Binder side chains at the surface of Mmol_2022

The binder covers a surface of Mmol_2022, a UPF0102 protein from Pseudomonadota, made up of one face of a helix and the neighboring strands and loops.

Target sequence: MTTQSQAKNITEGQLAEQIAATFLQNNGLTVIEKNFRSAYGEIDLIMRDGKTLVFVEVRLRSNTKFGGAGMSINASKQQKLTRTAERYLQINGDSACRFDAILMHALDITTVEWIKDAF

Starting design, a 92-residue minibinder: QSFGGTISVSEEGYEFSVSIIDKIAKENNVDFSNYRDVTLLLKKSFKALKEARGFFSKQEYRNLRRLISYLILAKFEIEYKKKRKRLKKLNQ

All structures here are computed models, and the binding outcomes are predicted from them rather than measured. Substitutions always refer to the binder, and each candidate is made from, and compared with, the best design so far.

1. Gln1Glu+Tyr70Gln changes the binder's first residue and removes an aromatic ring from helix 3. The starting design has no reliable placement on the target, so its contacts are unknown. Predicted binding is weaker. This candidate cannot be placed either, leaving the cause open.

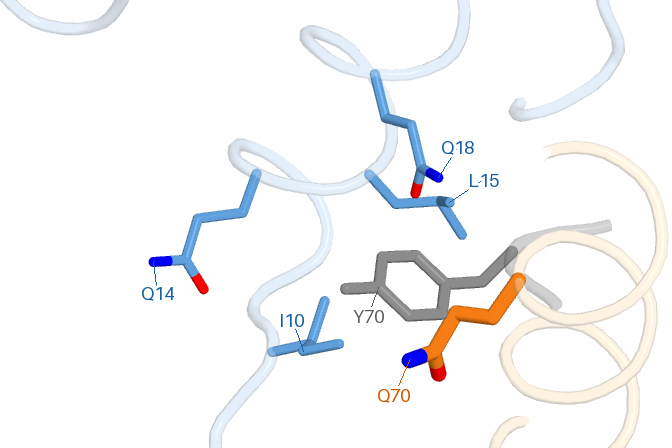
Tyr70Gln beside target Ile10, Gln14, Leu15 and Gln18, with the old side chain gray, the new one orange and target residues blue. These views use one predicted model apiece and draw its polar contacts as dashes; the text follows the consensus of the predictions, so the two can differ.

2. Phe76Val trades a helix 3 ring for a small branched side chain. The substitution is expected to hurt. Lost nonpolar surface may be responsible, but there is no dependable model to check.

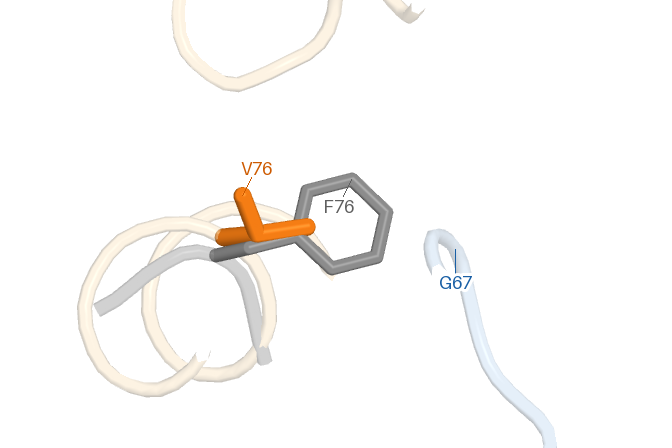
Phe76Val near target Gly67, with the old binder laid onto the new pose.

3. Ile7Glu puts a charge in place of a hydrophobic residue in strand 1. The candidate is predicted to bind more weakly, and its position on the target remains uncertain.

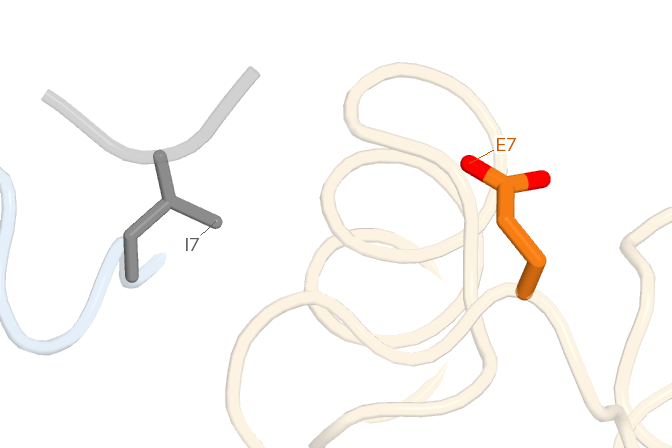
Ile7Glu, with the old binder laid onto the new pose and no target residue close enough to draw.

4. Gly5Thr+Tyr70Trp adds a side chain in a loop and enlarges a helix 3 ring. Predicted binding is about the same, so neither is kept. The model does settle: Thr5 packs against target Glu12 and pairs backbones with it, while Trp70 lies against target Ile10, Gln14, Leu15 and Gln18. Plausible contacts alone evidently do not ensure a gain.

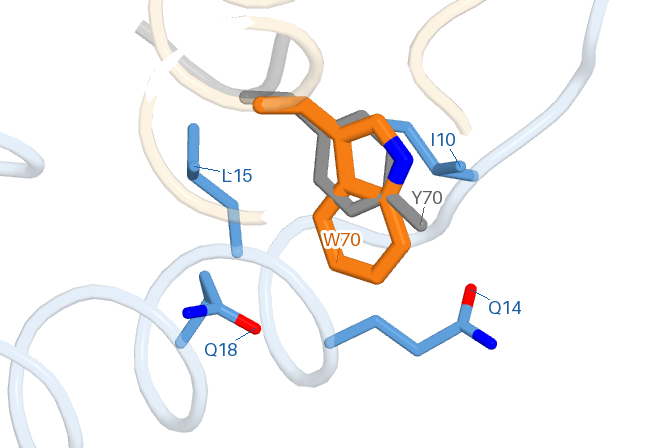
Tyr70Trp beside target Ile10, Gln14, Leu15 and Gln18.

5. Ile7Trp keeps the strand 1 position hydrophobic but makes it much bulkier. This is predicted to weaken binding. Hydrophobicity alone seems insufficient, although the complex is too uncertain to show why.

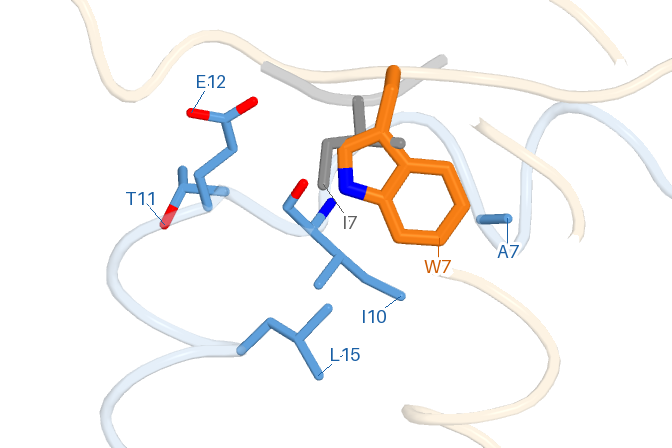
Ile7Trp among target Ala7, Ile10, Thr11, Glu12 and Leu15.

6. Ile7Ser makes the same position small and polar. Predicted binding is weaker, again without a reliable placement. Since charged, bulky and small replacements all lose, the site probably suits isoleucine's moderate size and strand-favoring branched shape.

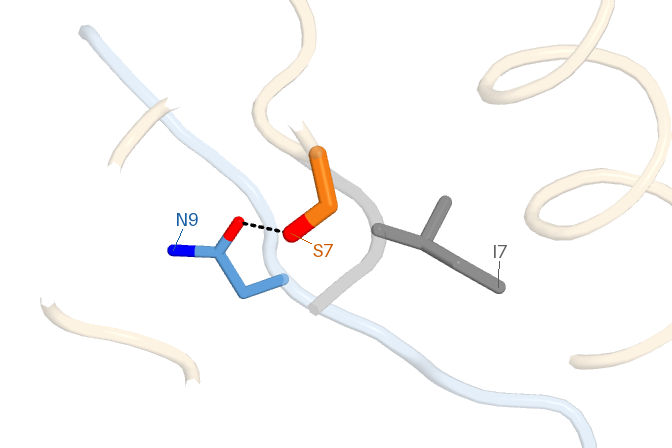
Ile7Ser near target Asn9, with the old binder laid onto the new pose.

7. Glu11Trp+Leu73Ala removes a charge from helix 1 and shortens a nonpolar side chain in helix 3. The pair is expected to hurt. No trustworthy contacts are available to show which change matters.

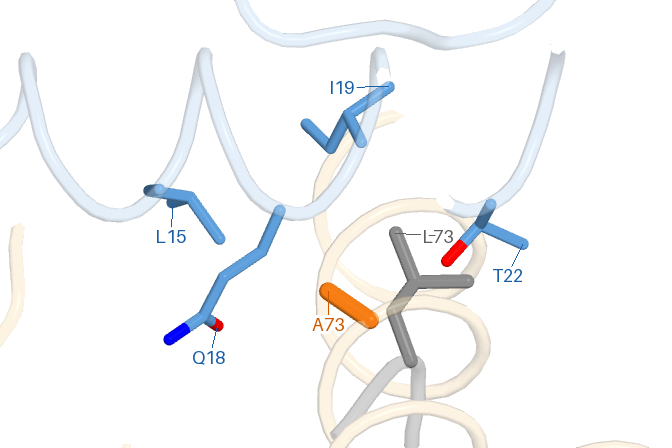
Leu73Ala facing target Leu15, Gln18, Ile19 and Thr22.

8. Ser8Gln+Ser69Trp enlarges serines in strand 1 and helix 3. The candidate is predicted to bind more weakly, for reasons its uncertain model cannot supply. The starting design remains the best design so far.

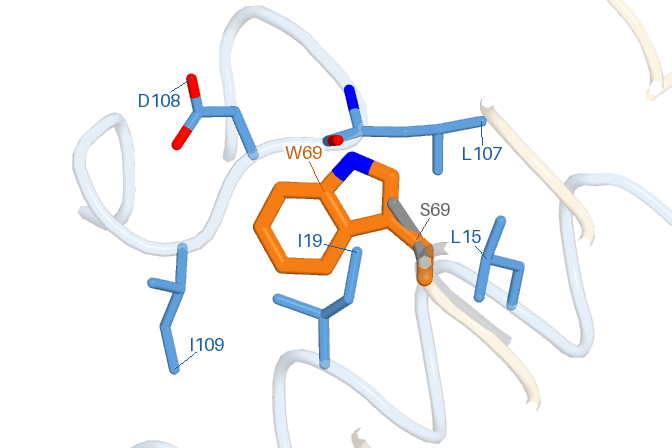
Ser69Trp near target Leu15, Ile19, Leu107, Asp108 and Ile109.

9. Ala74Lys+Glu77Ser adds a positive charge to helix 3 and removes a negative one. Predicted binding is stronger, and both are carried forward. In a now well-defined complex, Lys74 rests against target Gln18 and Ser77 hydrogen-bonds to target Gln25. The pair probably fits these polar residues better, though neither substitution can be credited alone.

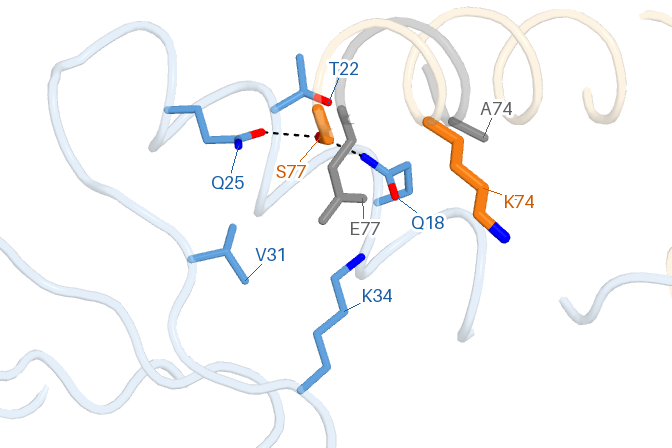
Ala74Lys+Glu77Ser with target Gln18, Thr22, Gln25, Val31 and Lys34.

10. Gly5His+Lys74Thr replaces the loop glycine, whose backbone hydrogen-bonds to target Glu12, and the lysine lying against target Gln18. Together they are predicted to weaken binding. The binder loses its defined placement. Histidine may restrict the loop, or threonine may sit poorly in the helix.

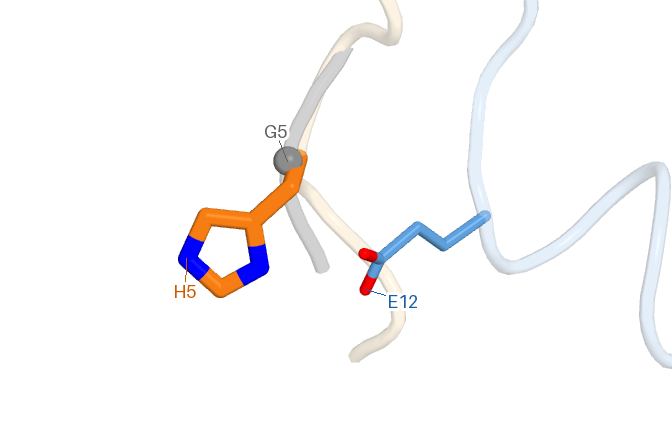
Gly5His beside target Glu12.

11. Lys74Met+Arg84Ala changes that same lysine and a helix 3 arginine that hydrogen-bonds to the backbone of target Gly28. Predicted binding is essentially unchanged, and the pair is set aside. Met74 only grazes target Gln18, Ala84 has no lasting contact, and binder Gly5 loses a hydrogen bond to target Glu12. These interactions appear dispensable, unless opposing effects cancel.

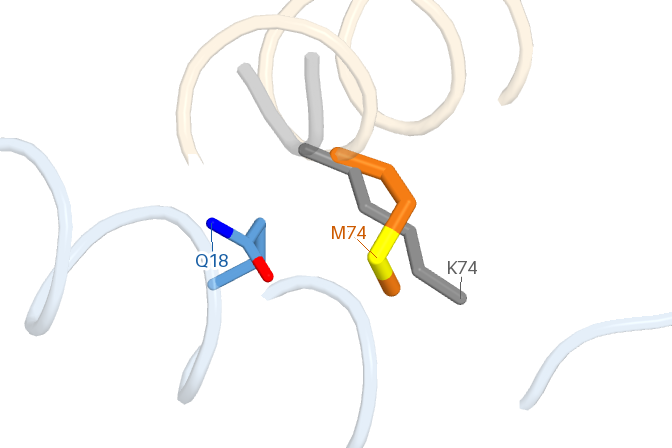
Lys74Met beside target Gln18.

12. Ser77Asn enlarges the helix 3 residue that hydrogen-bonds to target Gln25. Predicted binding is much weaker, and the binder can no longer be placed reliably. Asparagine can also form hydrogen bonds, so limited room is a likely explanation, consistent with the earlier gain when glutamate left this position.

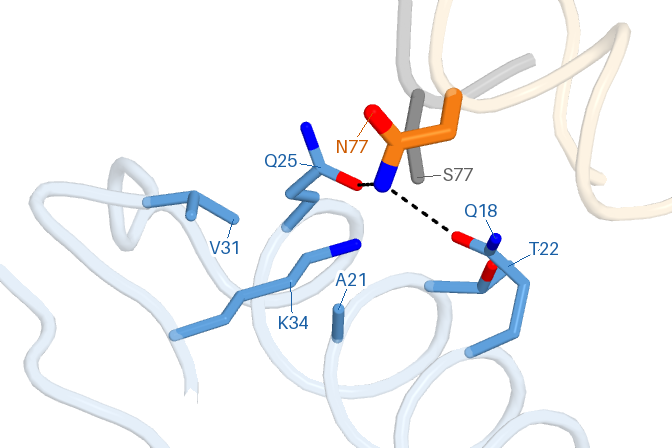
Ser77Asn among target Gln18, Ala21, Thr22 and Gln25.

13. Lys81Glu reverses the charge of a helix 3 residue with no persistent target contact. The candidate is predicted to bind far more tightly and becomes the best design so far. Glu81 hydrogen-bonds to target Gln25 and the backbone of target Val31, and packs against target Thr30. Binder Ser77 also gains a hydrogen bond to target Thr22. A carboxylate accepts hydrogen bonds from amide groups, which charged lysine cannot do, and this probably explains the gain.

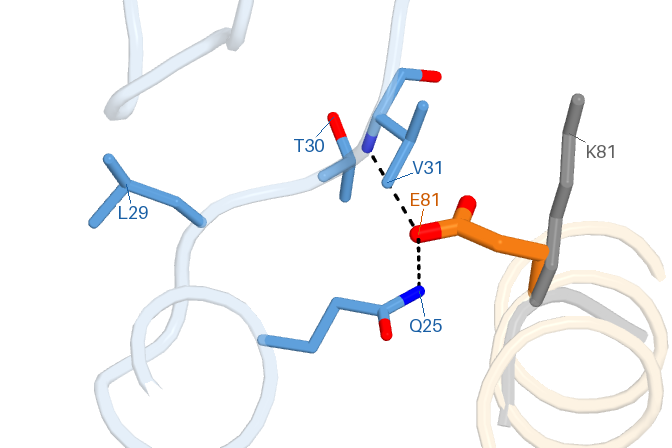
Lys81Glu with target Gln25, Leu29, Thr30 and Val31.

14. Phe32Leu+Ile78Leu alters hydrophobic residues in a loop and helix 3, neither in steady contact with the target. The pair is expected to hurt greatly, and the placement becomes uncertain. Interface contacts do not explain this; the binder's own packing may be disturbed.

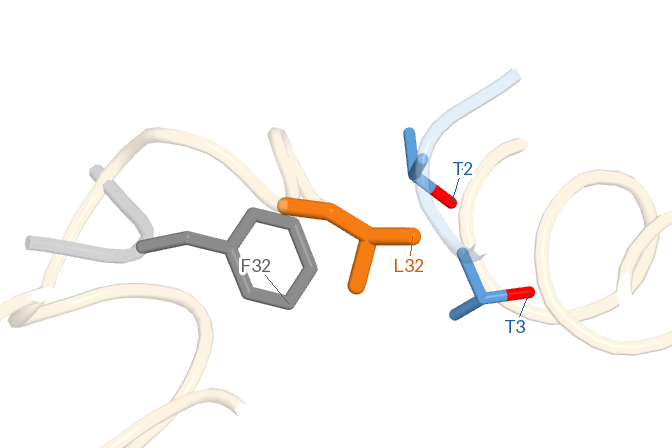
Phe32Leu near target Thr2 and Thr3, with the candidate laid onto the earlier design's pose.

15. Glu81Met puts a nonpolar chain where glutamate engages target Gln25, Thr30 and Val31. Predicted binding is far weaker. Met81 only packs against target Val31, and binder Ser77 loses its bond to target Thr22. Glutamate's advantage therefore seems to involve hydrogen bonding, beyond simply removing lysine's charge.

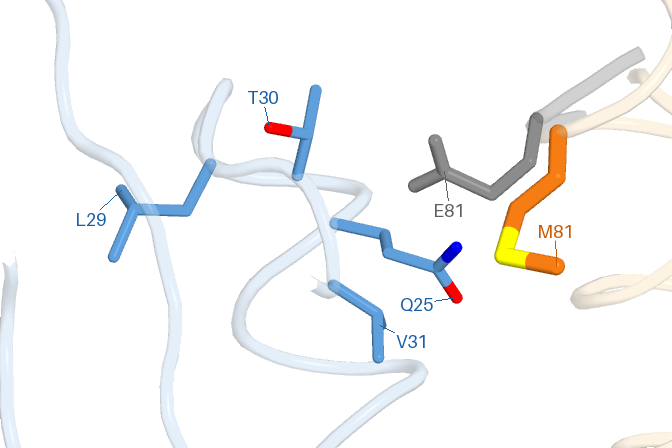
Glu81Met with target Gln25, Leu29, Thr30 and Val31.

16. Ile7Phe+Lys75Arg changes strand 1 and helix 3. Ile7 pairs backbones with target Ile10 and touches target Ile10, Thr11, Glu12 and Leu15, whereas Lys75 has no regular target partner. The candidate is predicted to bind much more weakly. Phe7 keeps those contacts except for Glu12, and Arg75 stays unengaged. Binder Ser8 loses its hydrogen bond to target Asn9, while binder Ser2 and Thr6 gain packing against target Arg59 and Thr11, respectively. The ring may shift the strand, in keeping with the other losses at position 7, but Arg75 could contribute.

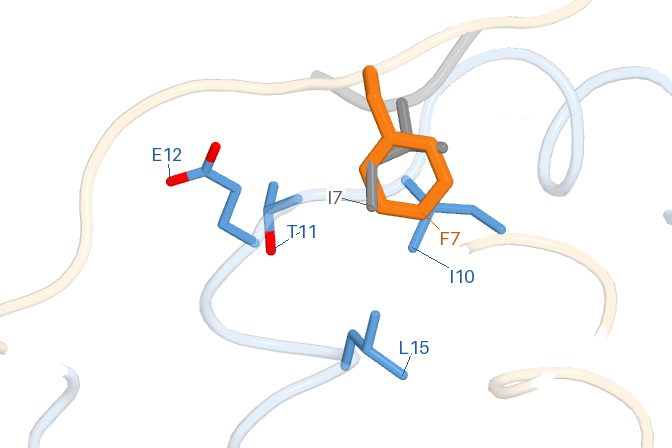
Ile7Phe among target Ile10, Thr11, Glu12 and Leu15.

17. Arg66Phe replaces a helix 3 arginine that forms a salt bridge with target Glu12 and lies against target Leu15 and Leu107. Predicted binding holds about level, so arginine stays. Phe66 touches both leucines without the salt bridge, and binder Ile7 loses contact with target Leu15. Packing by the ring may offset these losses.

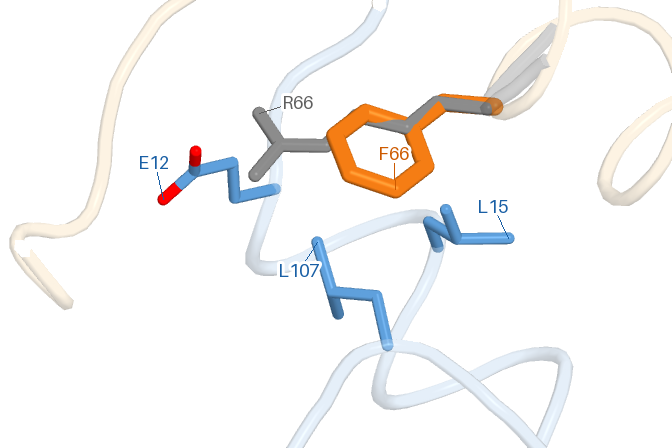
Arg66Phe with target Glu12, Leu15 and Leu107.

18. Ser69Gln lengthens a helix 3 side chain that only brushes target Leu15. It is predicted to strengthen binding and is kept. Gln69 packs against target Ile19 and hydrogen-bonds to the backbone of target Leu107 and Ile109. Binder Arg65 gains a salt bridge with target Asp108 and binder Leu73 meets target Ile109, although binder Ile7 loses target Thr11. Glutamine probably reaches backbone groups that serine cannot, using a flexible amide that the tryptophan tried earlier lacks.

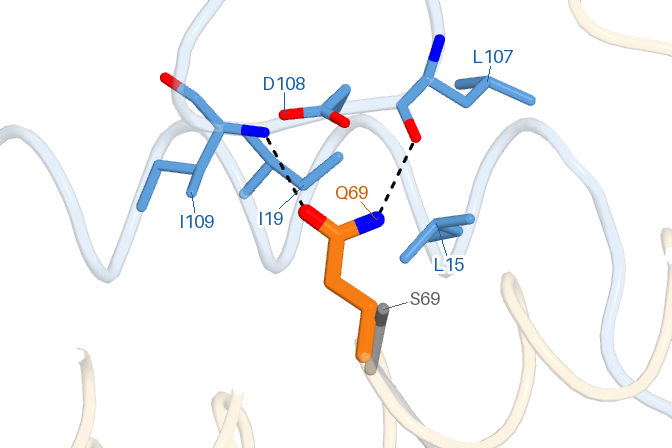
Ser69Gln near target Leu15, Ile19, Leu107, Asp108 and Ile109.

19. Asp22Glu lengthens an acidic helix 1 residue that has no stable target contact. Predicted binding is about the same, and the substitution is not kept. Glu22 also finds no partner, which likely explains the lack of effect.

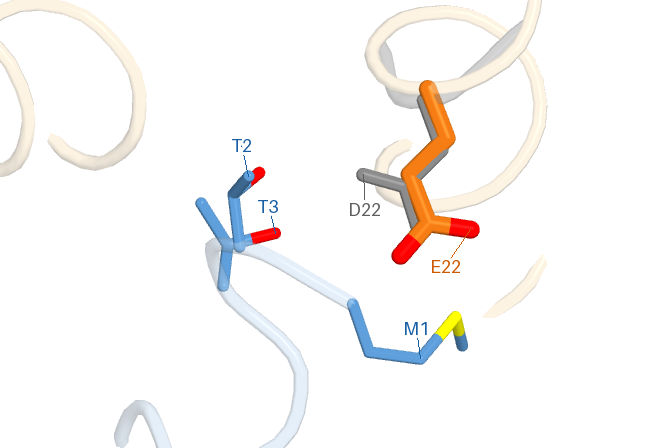
Asp22Glu near target Met1, Thr2 and Thr3.

The best design overall is candidate 18, carrying Ser69Gln+Ala74Lys+Glu77Ser+Lys81Glu. It is predicted to bind far more tightly than the starting design, with a confidently modeled interface.

Final sequence: QSFGGTISVSEEGYEFSVSIIDKIAKENNVDFSNYRDVTLLLKKSFKALKEARGFFSKQEYRNLRRLIQYLILKKFSIEYEKKRKRLKKLNQ

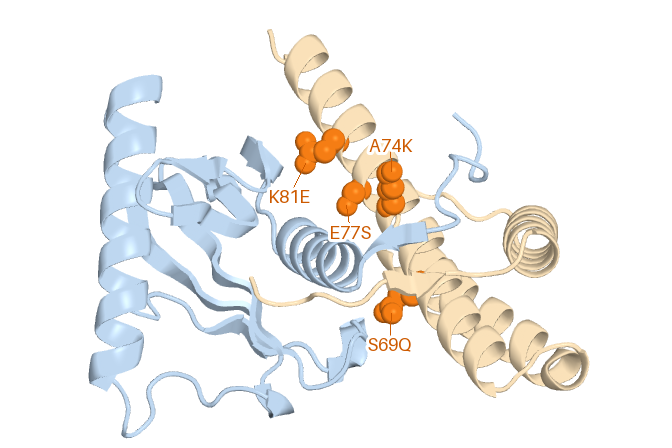
The final complex, with the target pale blue, the binder pale orange and side chains that differ from the start as orange spheres.

The predictions favor a binder whose helix 3 meets the target's polar groups with side chains of suitable reach: glutamine at 69 for the backbone of target Leu107 and Ile109, a small serine at 77 for target Gln18 and Gln25, and glutamate at 81 to accept a hydrogen bond from target Gln25. Binder Tyr70, Leu73 and Phe76 pack along the target helix, and candidates that shrink them fare worse, though only Phe76 is tested alone. Binder positions 66 and 74 appear more tolerant, accepting phenylalanine and methionine, respectively.

Along strand 1, the predictions favor isoleucine at binder position 7, where backbone pairing with target Ile10 combines with packing against target Leu15. They argue against aromatic, charged or small polar residues at 7, a larger side chain at 77, lysine or methionine at 81, and changing binder Phe32 and Ile78 together, even though neither steadily touches the target.